User: How does a small helical binder grip a surface made mostly of β-strands, where polar and hydrophobic side chains lie together?

The target is YaeQ protein from Myxococcota: MTLTATMRRFEIELADSDRGVYETLDLRVAQHPSETDRYLVARVIARCLEHDEGVDFTRGLAESDEPALWQRDLRGDLRAWIEVGSPSADRLHKASKTGARVVVYAWKNVPQLAREIAERGVHRADELALVALDGAYLDAIATTLDRVNRWSLSVSGGALYLTIGGKLLEGGVERVSIA

The starting minibinder is: SPEMQRQIEEIRRRVERLQAGPITPADRKEAQELHSEIAKAAMKADEEEQAQLLELLRQVIKLLKAN

Structure prediction before any mutation:
């Protein structure tokens, strides 16, 4: 048996009132063999929260030189570099030097990550967005994962309201100050 | 609860009014406010009330997508 990526489908009714984004998304996502279900959920949530033209999943864990997601404009110029997890300050420094907007979606030791970014002199750290997700919330969602996932995701006032099969799960999303 | 039931009925009337015809920019703003109000109410509701609120939420989202 050869270990290969697991393909997951996400059919998402996205209603983000904080940005005025109301879309139906149909995402086919490759889960790397070493990728946890929690990390996959975080990637999909980040994809929803960053939804915009040109936002796509990358090769991610299969390619260390790529973030989890990026945004490119019609000319192919990099507009956003979107990290998921706990990237090192050095990695974030390199990402910021591209000139793209850098966003990090994290859930472990987020205050410590914020301090490391500030103390290491990350390029344009004051423009970097650090977004905290609730790890327990990610885990609760992860228990529901299947090959086809049908989500209704509402975003309002720093809260995520996710309905899966009639069950409502609420979690926080918070921008964390760096410095 | 009696307070939640009154809130659900008020929300239902507002959604029904918005569904009655084409919506204006002001109606769209009200639909966005309803989206937030319904989601917050659903977190406080019991199972039966939550089901009603989630159906109303679906209707509001449909209006926002169409307009």
């Amino acid at each position: 048996m050869t270990l290969t990526a697991t393909m997951r489908r996400f059919e998402i009714e996205l209603a983000d009132s904080d940005r005025g984004v109301y879309e139906t998304l149909d995402l086919r996502v490759a889960q790397h063999p070493s990728e946890t279900d929690r990390y996959l959920v975080a990637r999909v949530i980040a994809r929803c929260l960053e939804h915009d033209e040109g936002v796509d999943f990358t090769r991610g864990l299969a390619e260390s030189d790529e973030p989890a997601l990026w945004q490119r404009d019609l000319r192919g110029d990099l507009r956003a570099w979107i990290e998921v997890g706990s990237p090192s300050a050095d990695r974030l420094h390199k990402a910021s030097k591209t000139g793209a907007r850098v966003v990090v979606y994290a859930w472990k030791n987020v205050p410590q990550l914020a301090r490391e970014i500030a103390e290491r002199g990350v390029h344009r750290a004051d423009e970097l967005a650090l977004v905290a997700l609730d790890g327990a919330y990610l885990d609760a969602i992860a228990t529901t994962l299947d090959r086809v996932n049908r989500w209704s995701l509402s975003v309002s006032g720093g809260a995520l309201y996710l309905t899966i099969g009639g069950k409502l799960l609420e979690g926080g999303v918070e921008r964390v100050s760096i410095a | 609860s009696p307070e939640m039931q009154r809130q659900i009925e008020e929300i239902r009337r507002r959604v029904e009014r918005l569904q009655a015809g084409p919506i204006t920019p002001a109606d769209r703003k009200e639909a966005q406010e309803l989206h937030s109000e319904i989601a917050k109410a659903a977190m406080k509701a019991d199972e039966e009330e939550q089901a009603q609120l989630l159906e109303l939420l679906r209707q509001v989202i449909k209006l926002l997508k169409a307009n």

Expert: It must fit its side chains among the target's without stranding polar groups away from water. All structures and changes in binding discussed here are computed, not measured.

User: I need a binder at least as good as the parent, the best design so far. Does S36Y/Q50F clear that bar?

Expert: S36 in helix 2 and Q50 in helix 3 have no known partners, since the starting design has no reliable placement on the target. The candidate is predicted to fall short. With two added aromatic rings, its placement remains uncertain.

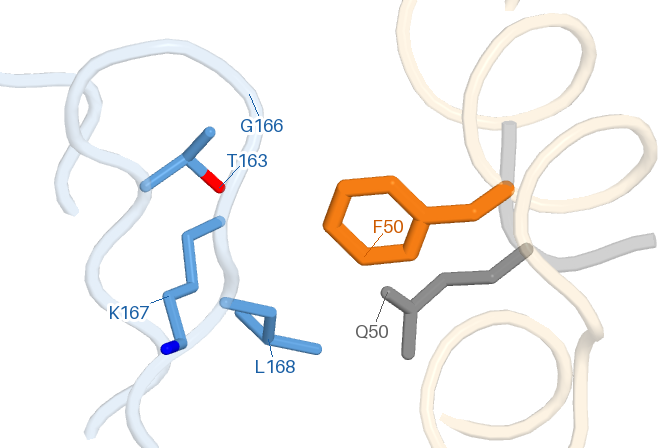
Q50F near target T163, G166, K167 and L168, with the old side chain gray, the new one orange and target residues blue. Only one of the repeated predictions is pictured each time, with dashes for its possible hydrogen bonds; only those that persist from model to model count as bonds in the text.

User: How does S36Q/L64I compare, with L64 in helix 3 also lacking known contacts?

Expert: It probably underperforms the parent. Isoleucine suits helices less than leucine, but with no dependable pose, neither change can be singled out.

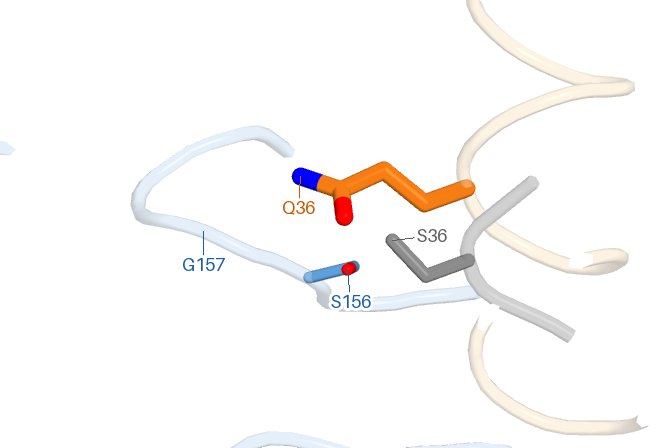
S36Q near target S156 and G157.

User: Is M43Y, in helix 2, likely to strengthen binding?

Expert: The methionine's partners are unknown, and the change is probably neutral. Tyrosine leaves the docking unresolved.

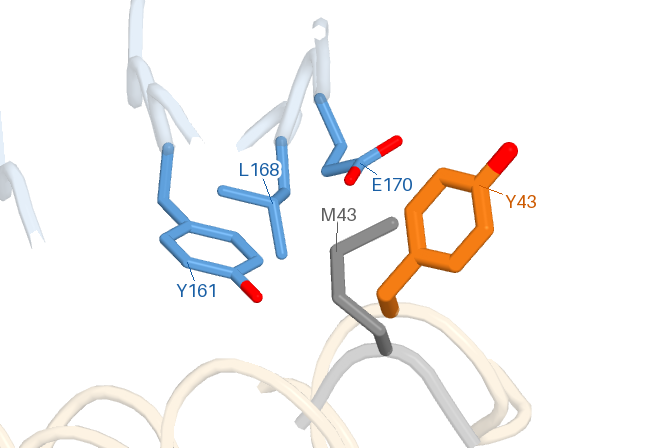
M43Y near target Y161, L168 and E170.

User: Does K40I/A42F, at two more helix 2 positions without established contacts, hurt binding?

Expert: Yes, predicted binding suffers. The extra hydrophobic bulk yields no trustworthy interface to explain why.

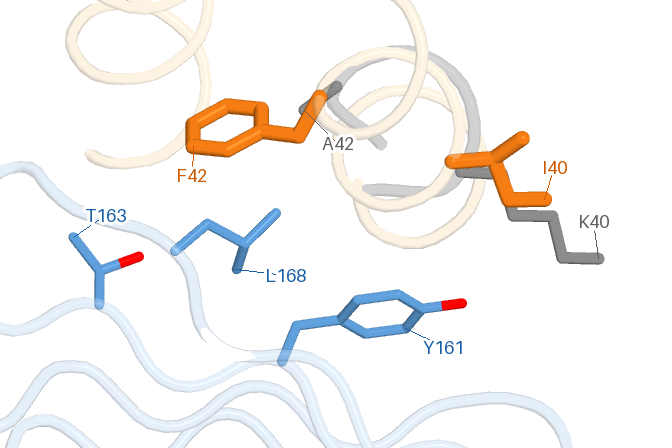
K40I/A42F near target Y161, T163 and L168.

User: What happens with K65P, near the end of helix 3?

Expert: The lysine has no assignable partner, and predicted binding decreases. The pose stays uncertain, though proline, lacking a backbone NH, may fray the helix.

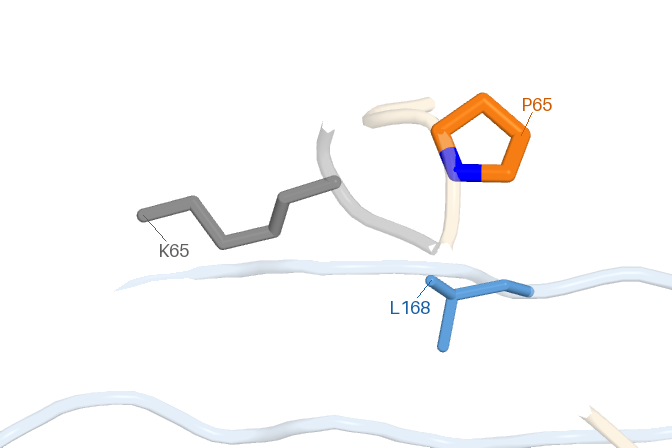
K65P near target L168, with the old binder overlaid on the new pose.

User: Does L54P, further inside that helix, at least match the parent?

Expert: L54's contacts are likewise undefined, and the candidate is expected to fall short. It still docks ambiguously, and proline could kink the helix.

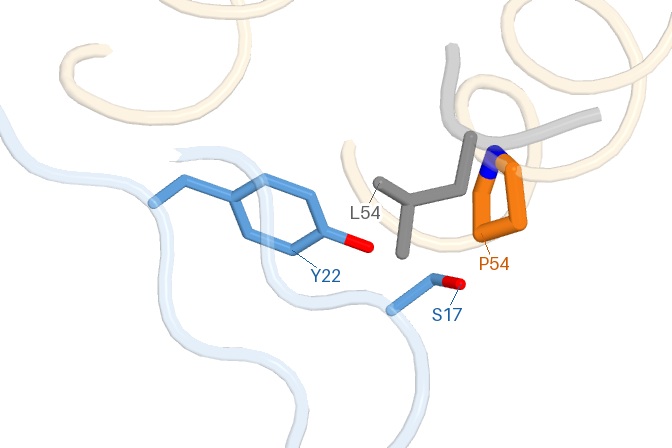
L54P near target S17 and Y22, with the old binder overlaid on the new pose.

User: Evaluate Q32E/M43V, both in helix 2, where contacts remain unknown.

Expert: It is predicted to outperform the parent by far, and becomes the new parent. A credible pose emerges, with V43 against target Y161 and E170, and E32 grazing target Y22. Compact valine may let the helix lie closer to the strands, but the two changes share the credit.

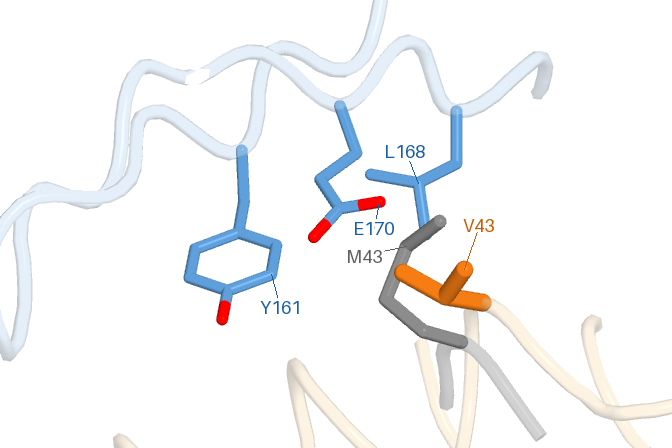
M43V near target Y161, L168 and E170.

User: Is Q50G likely to strengthen binding?

Expert: Q50 brushes target G166 and L168, and the change probably weakens binding. Glycine keeps no lasting target contact, although binder V43 now reaches L168. Losing the side chain and loosening helix 3 could both contribute.

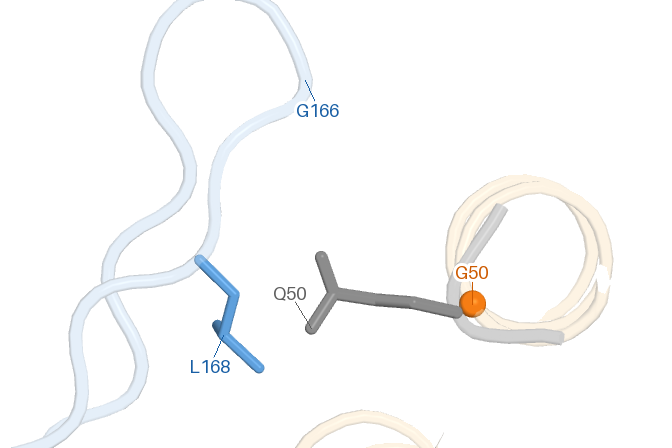
Q50G near target G166 and L168.

User: Does S36D hurt, given that the serine hydrogen-bonds to target S156?

Expert: No, it is essentially neutral in the prediction, so the parent stays. Aspartate keeps the bond and rests against S156, apparently without net benefit.

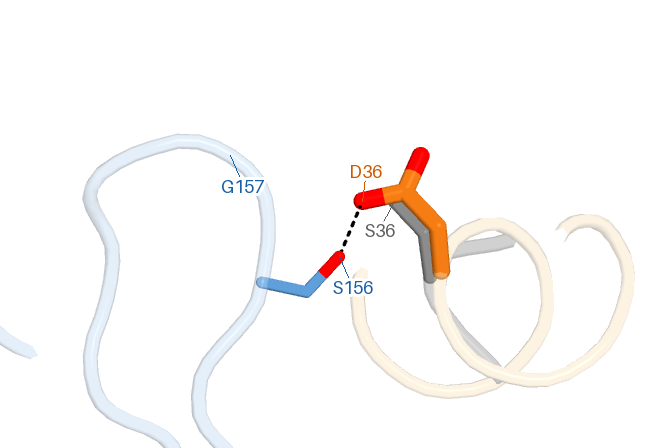
S36D near target S156 and G157.

User: Suppose A39L goes into helix 2. What happens?

Expert: The alanine sits against target Y161. Predicted binding increases greatly, and this becomes the parent. Leucine spans target S154 and Y161, probably filling space that alanine leaves empty. That seems to outweigh losing binder H35's packing with S154 and binder S36's hydrogen bond to S156.

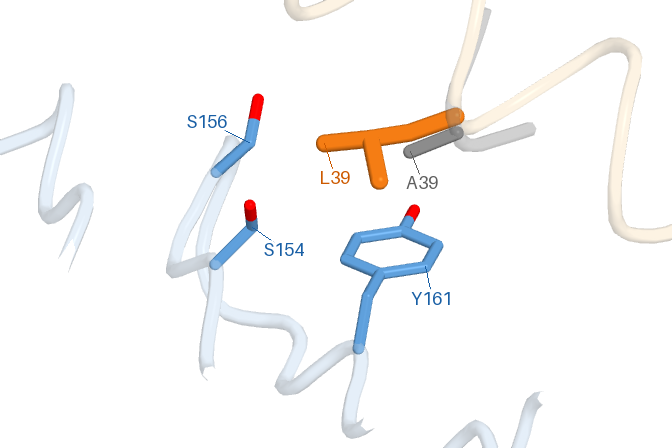
A39L near target S154, S156 and Y161.

User: Is R28K at least as good as this parent?

Expert: R28, in helix 2, only skims target Y22. The candidate is predicted to surpass the parent and is carried forward. Lysine also just skims Y22, but binder E32 now lies against that tyrosine and hydrogen-bonds to it, while binder H35 regains its packing with target S154. The smaller cation may let its neighbors settle.

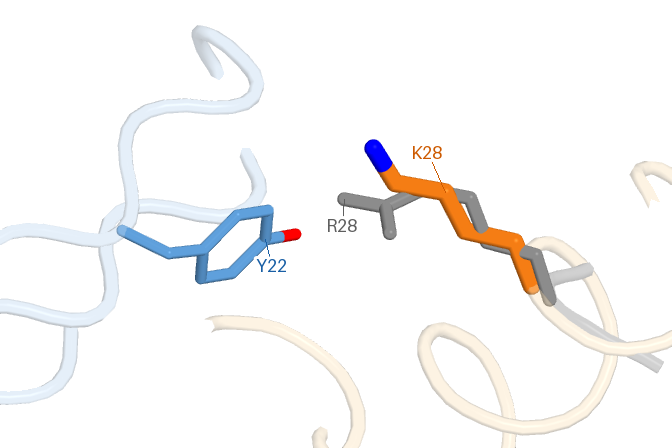
R28K near target Y22.

User: How does H35F/V43L compare?

Expert: H35 contacts target A15 and S154, hydrogen-bonding to the serine, while V43 meets target Y161 and E170. The candidate probably underperforms the parent. F35 additionally reaches target S17 and S156 but cannot form that bond, and L43 adds target L168. Binder E32 loses target Y22, and binder I61 loses target E13. The larger side chains may shift the binder, though either could be responsible.

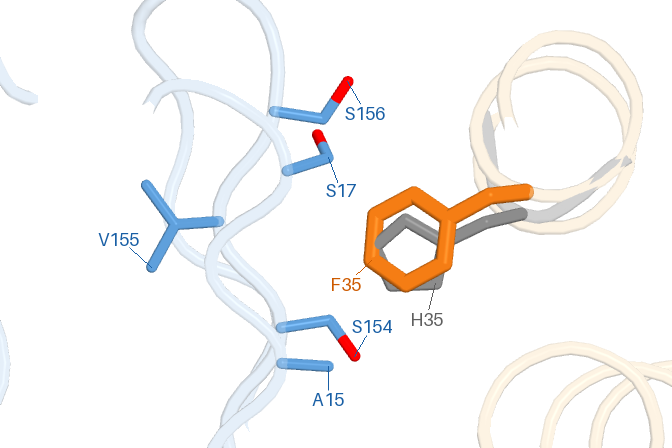
H35F near target A15, S17, S154, V155 and S156.

User: Is A42F alone likely to strengthen binding?

Expert: A42 lightly touches target L168, and the change is predicted to weaken binding severely. The ring does press against L168, so the contacts don't explain the loss. It may crowd the interface or the binder's own helices, consistent with K40I/A42F also faring worse.

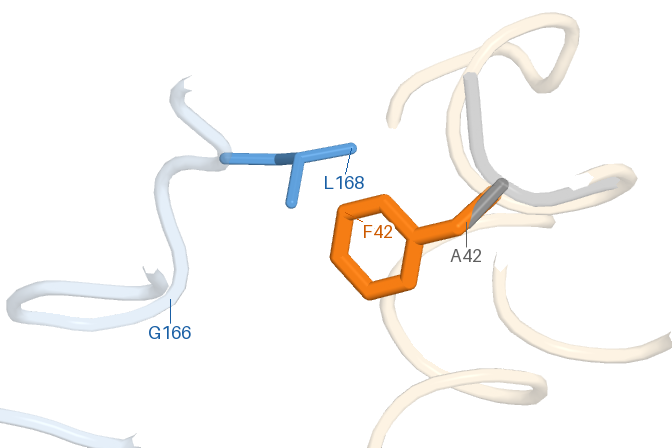
A42F near target G166 and L168.

User: Does L64V hurt, where leucine leans on target Y22?

Expert: Yes, predicted binding suffers badly. Valine still meets Y22, but binder E32 loses its bond and packing there, and binder H35 its packing with target S154. A shorter, β-branched side chain may support both the tyrosine and the helix poorly, which would also fit the decline with S36Q/L64I.

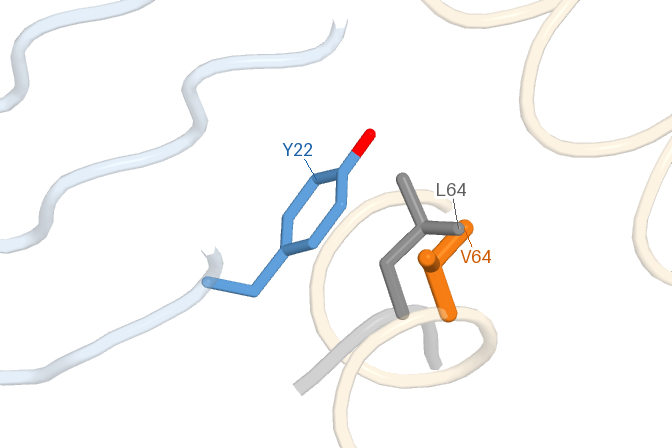
L64V near target Y22.

User: What happens with L39Y/L64Q?

Expert: L39 lies against target S154 and Y161, and L64 against target Y22. Predicted binding drops sharply, and the binder no longer has a reliable placement. Tyrosine may be too large and glutamine too polar, but their effects can't be separated.

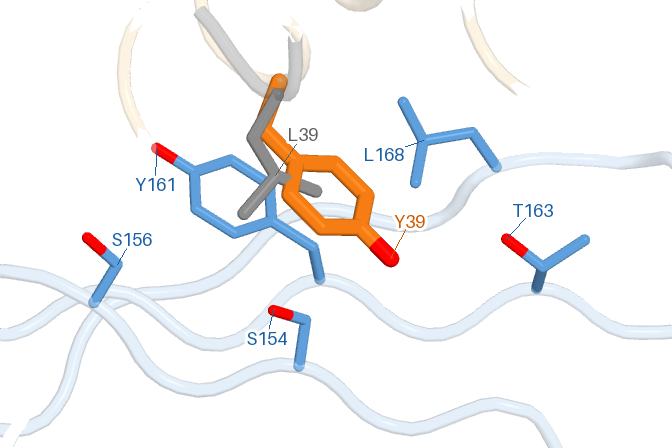
L39Y near target S154, S156, Y161, T163 and L168.

User: Does S36I keep up with the parent, whose serine now just grazes target S156?

Expert: Yes, it is predicted to match it, and the parent stays. Isoleucine brushes target S17 and S156. Binder E32's contacts with target Y22 and binder H35's packing with target S154 disappear without evident cost, so those contacts alone probably explain neither the R28K gain nor the L64V loss.

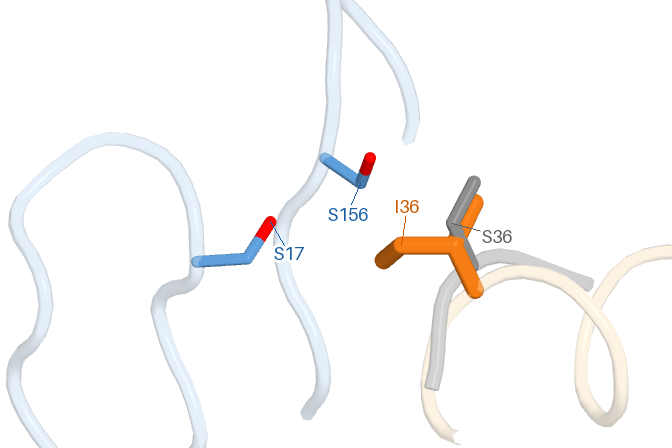
S36I near target S17 and S156.

User: Which design comes out best, and what does this target want?

Expert: The best carries R28K/Q32E/A39L/M43V, with a confidently modelled interface and far better predicted binding than the start: SPEMQRQIEEIRRRVERLQAGPITPADKKEAEELHSEILKAAVKADEEEQAQLLELLRQVIKLLKAN

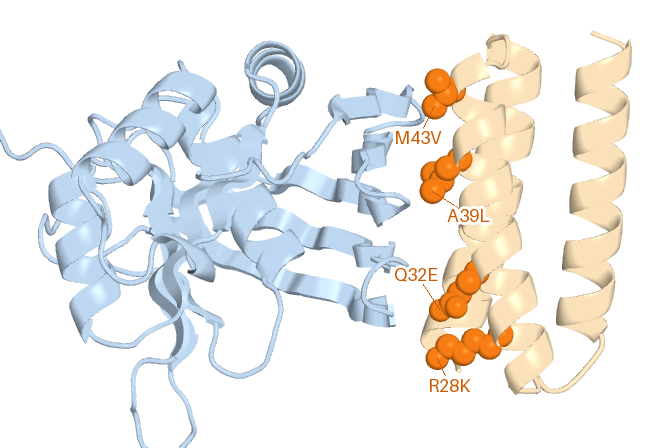
The final complex, with the target pale blue, the binder pale orange and side chains that differ from the start as orange spheres.

The predictions favor medium-sized aliphatic side chains against the target's two exposed tyrosines: binder L39 at Y161 and S154, V43 at Y161 and E170, and L64 at Y22. The evidence is clearest for the leucines, each supported by a single change.

Polar residues complete the modelled interface. Binder H35 covers target A15 and hydrogen-bonds to S154, E32 bonds to target Y22, and K65 lies along Y22 while bonding to target T24. Binder I61 rests on target E13 and A15, and Q50 on target L168. These roles are less firmly tested. Lysine is favored over arginine at binder position 28, while position 36 tolerates serine, aspartate or isoleucine.

The predictions argue against phenylalanine at 42, valine at 64, glycine at 50 and proline in helix 3, and, less directly, against aromatic replacements at 35 and 39. They favor side chains sized to the available space, since additional contacts alone do not reliably improve a design.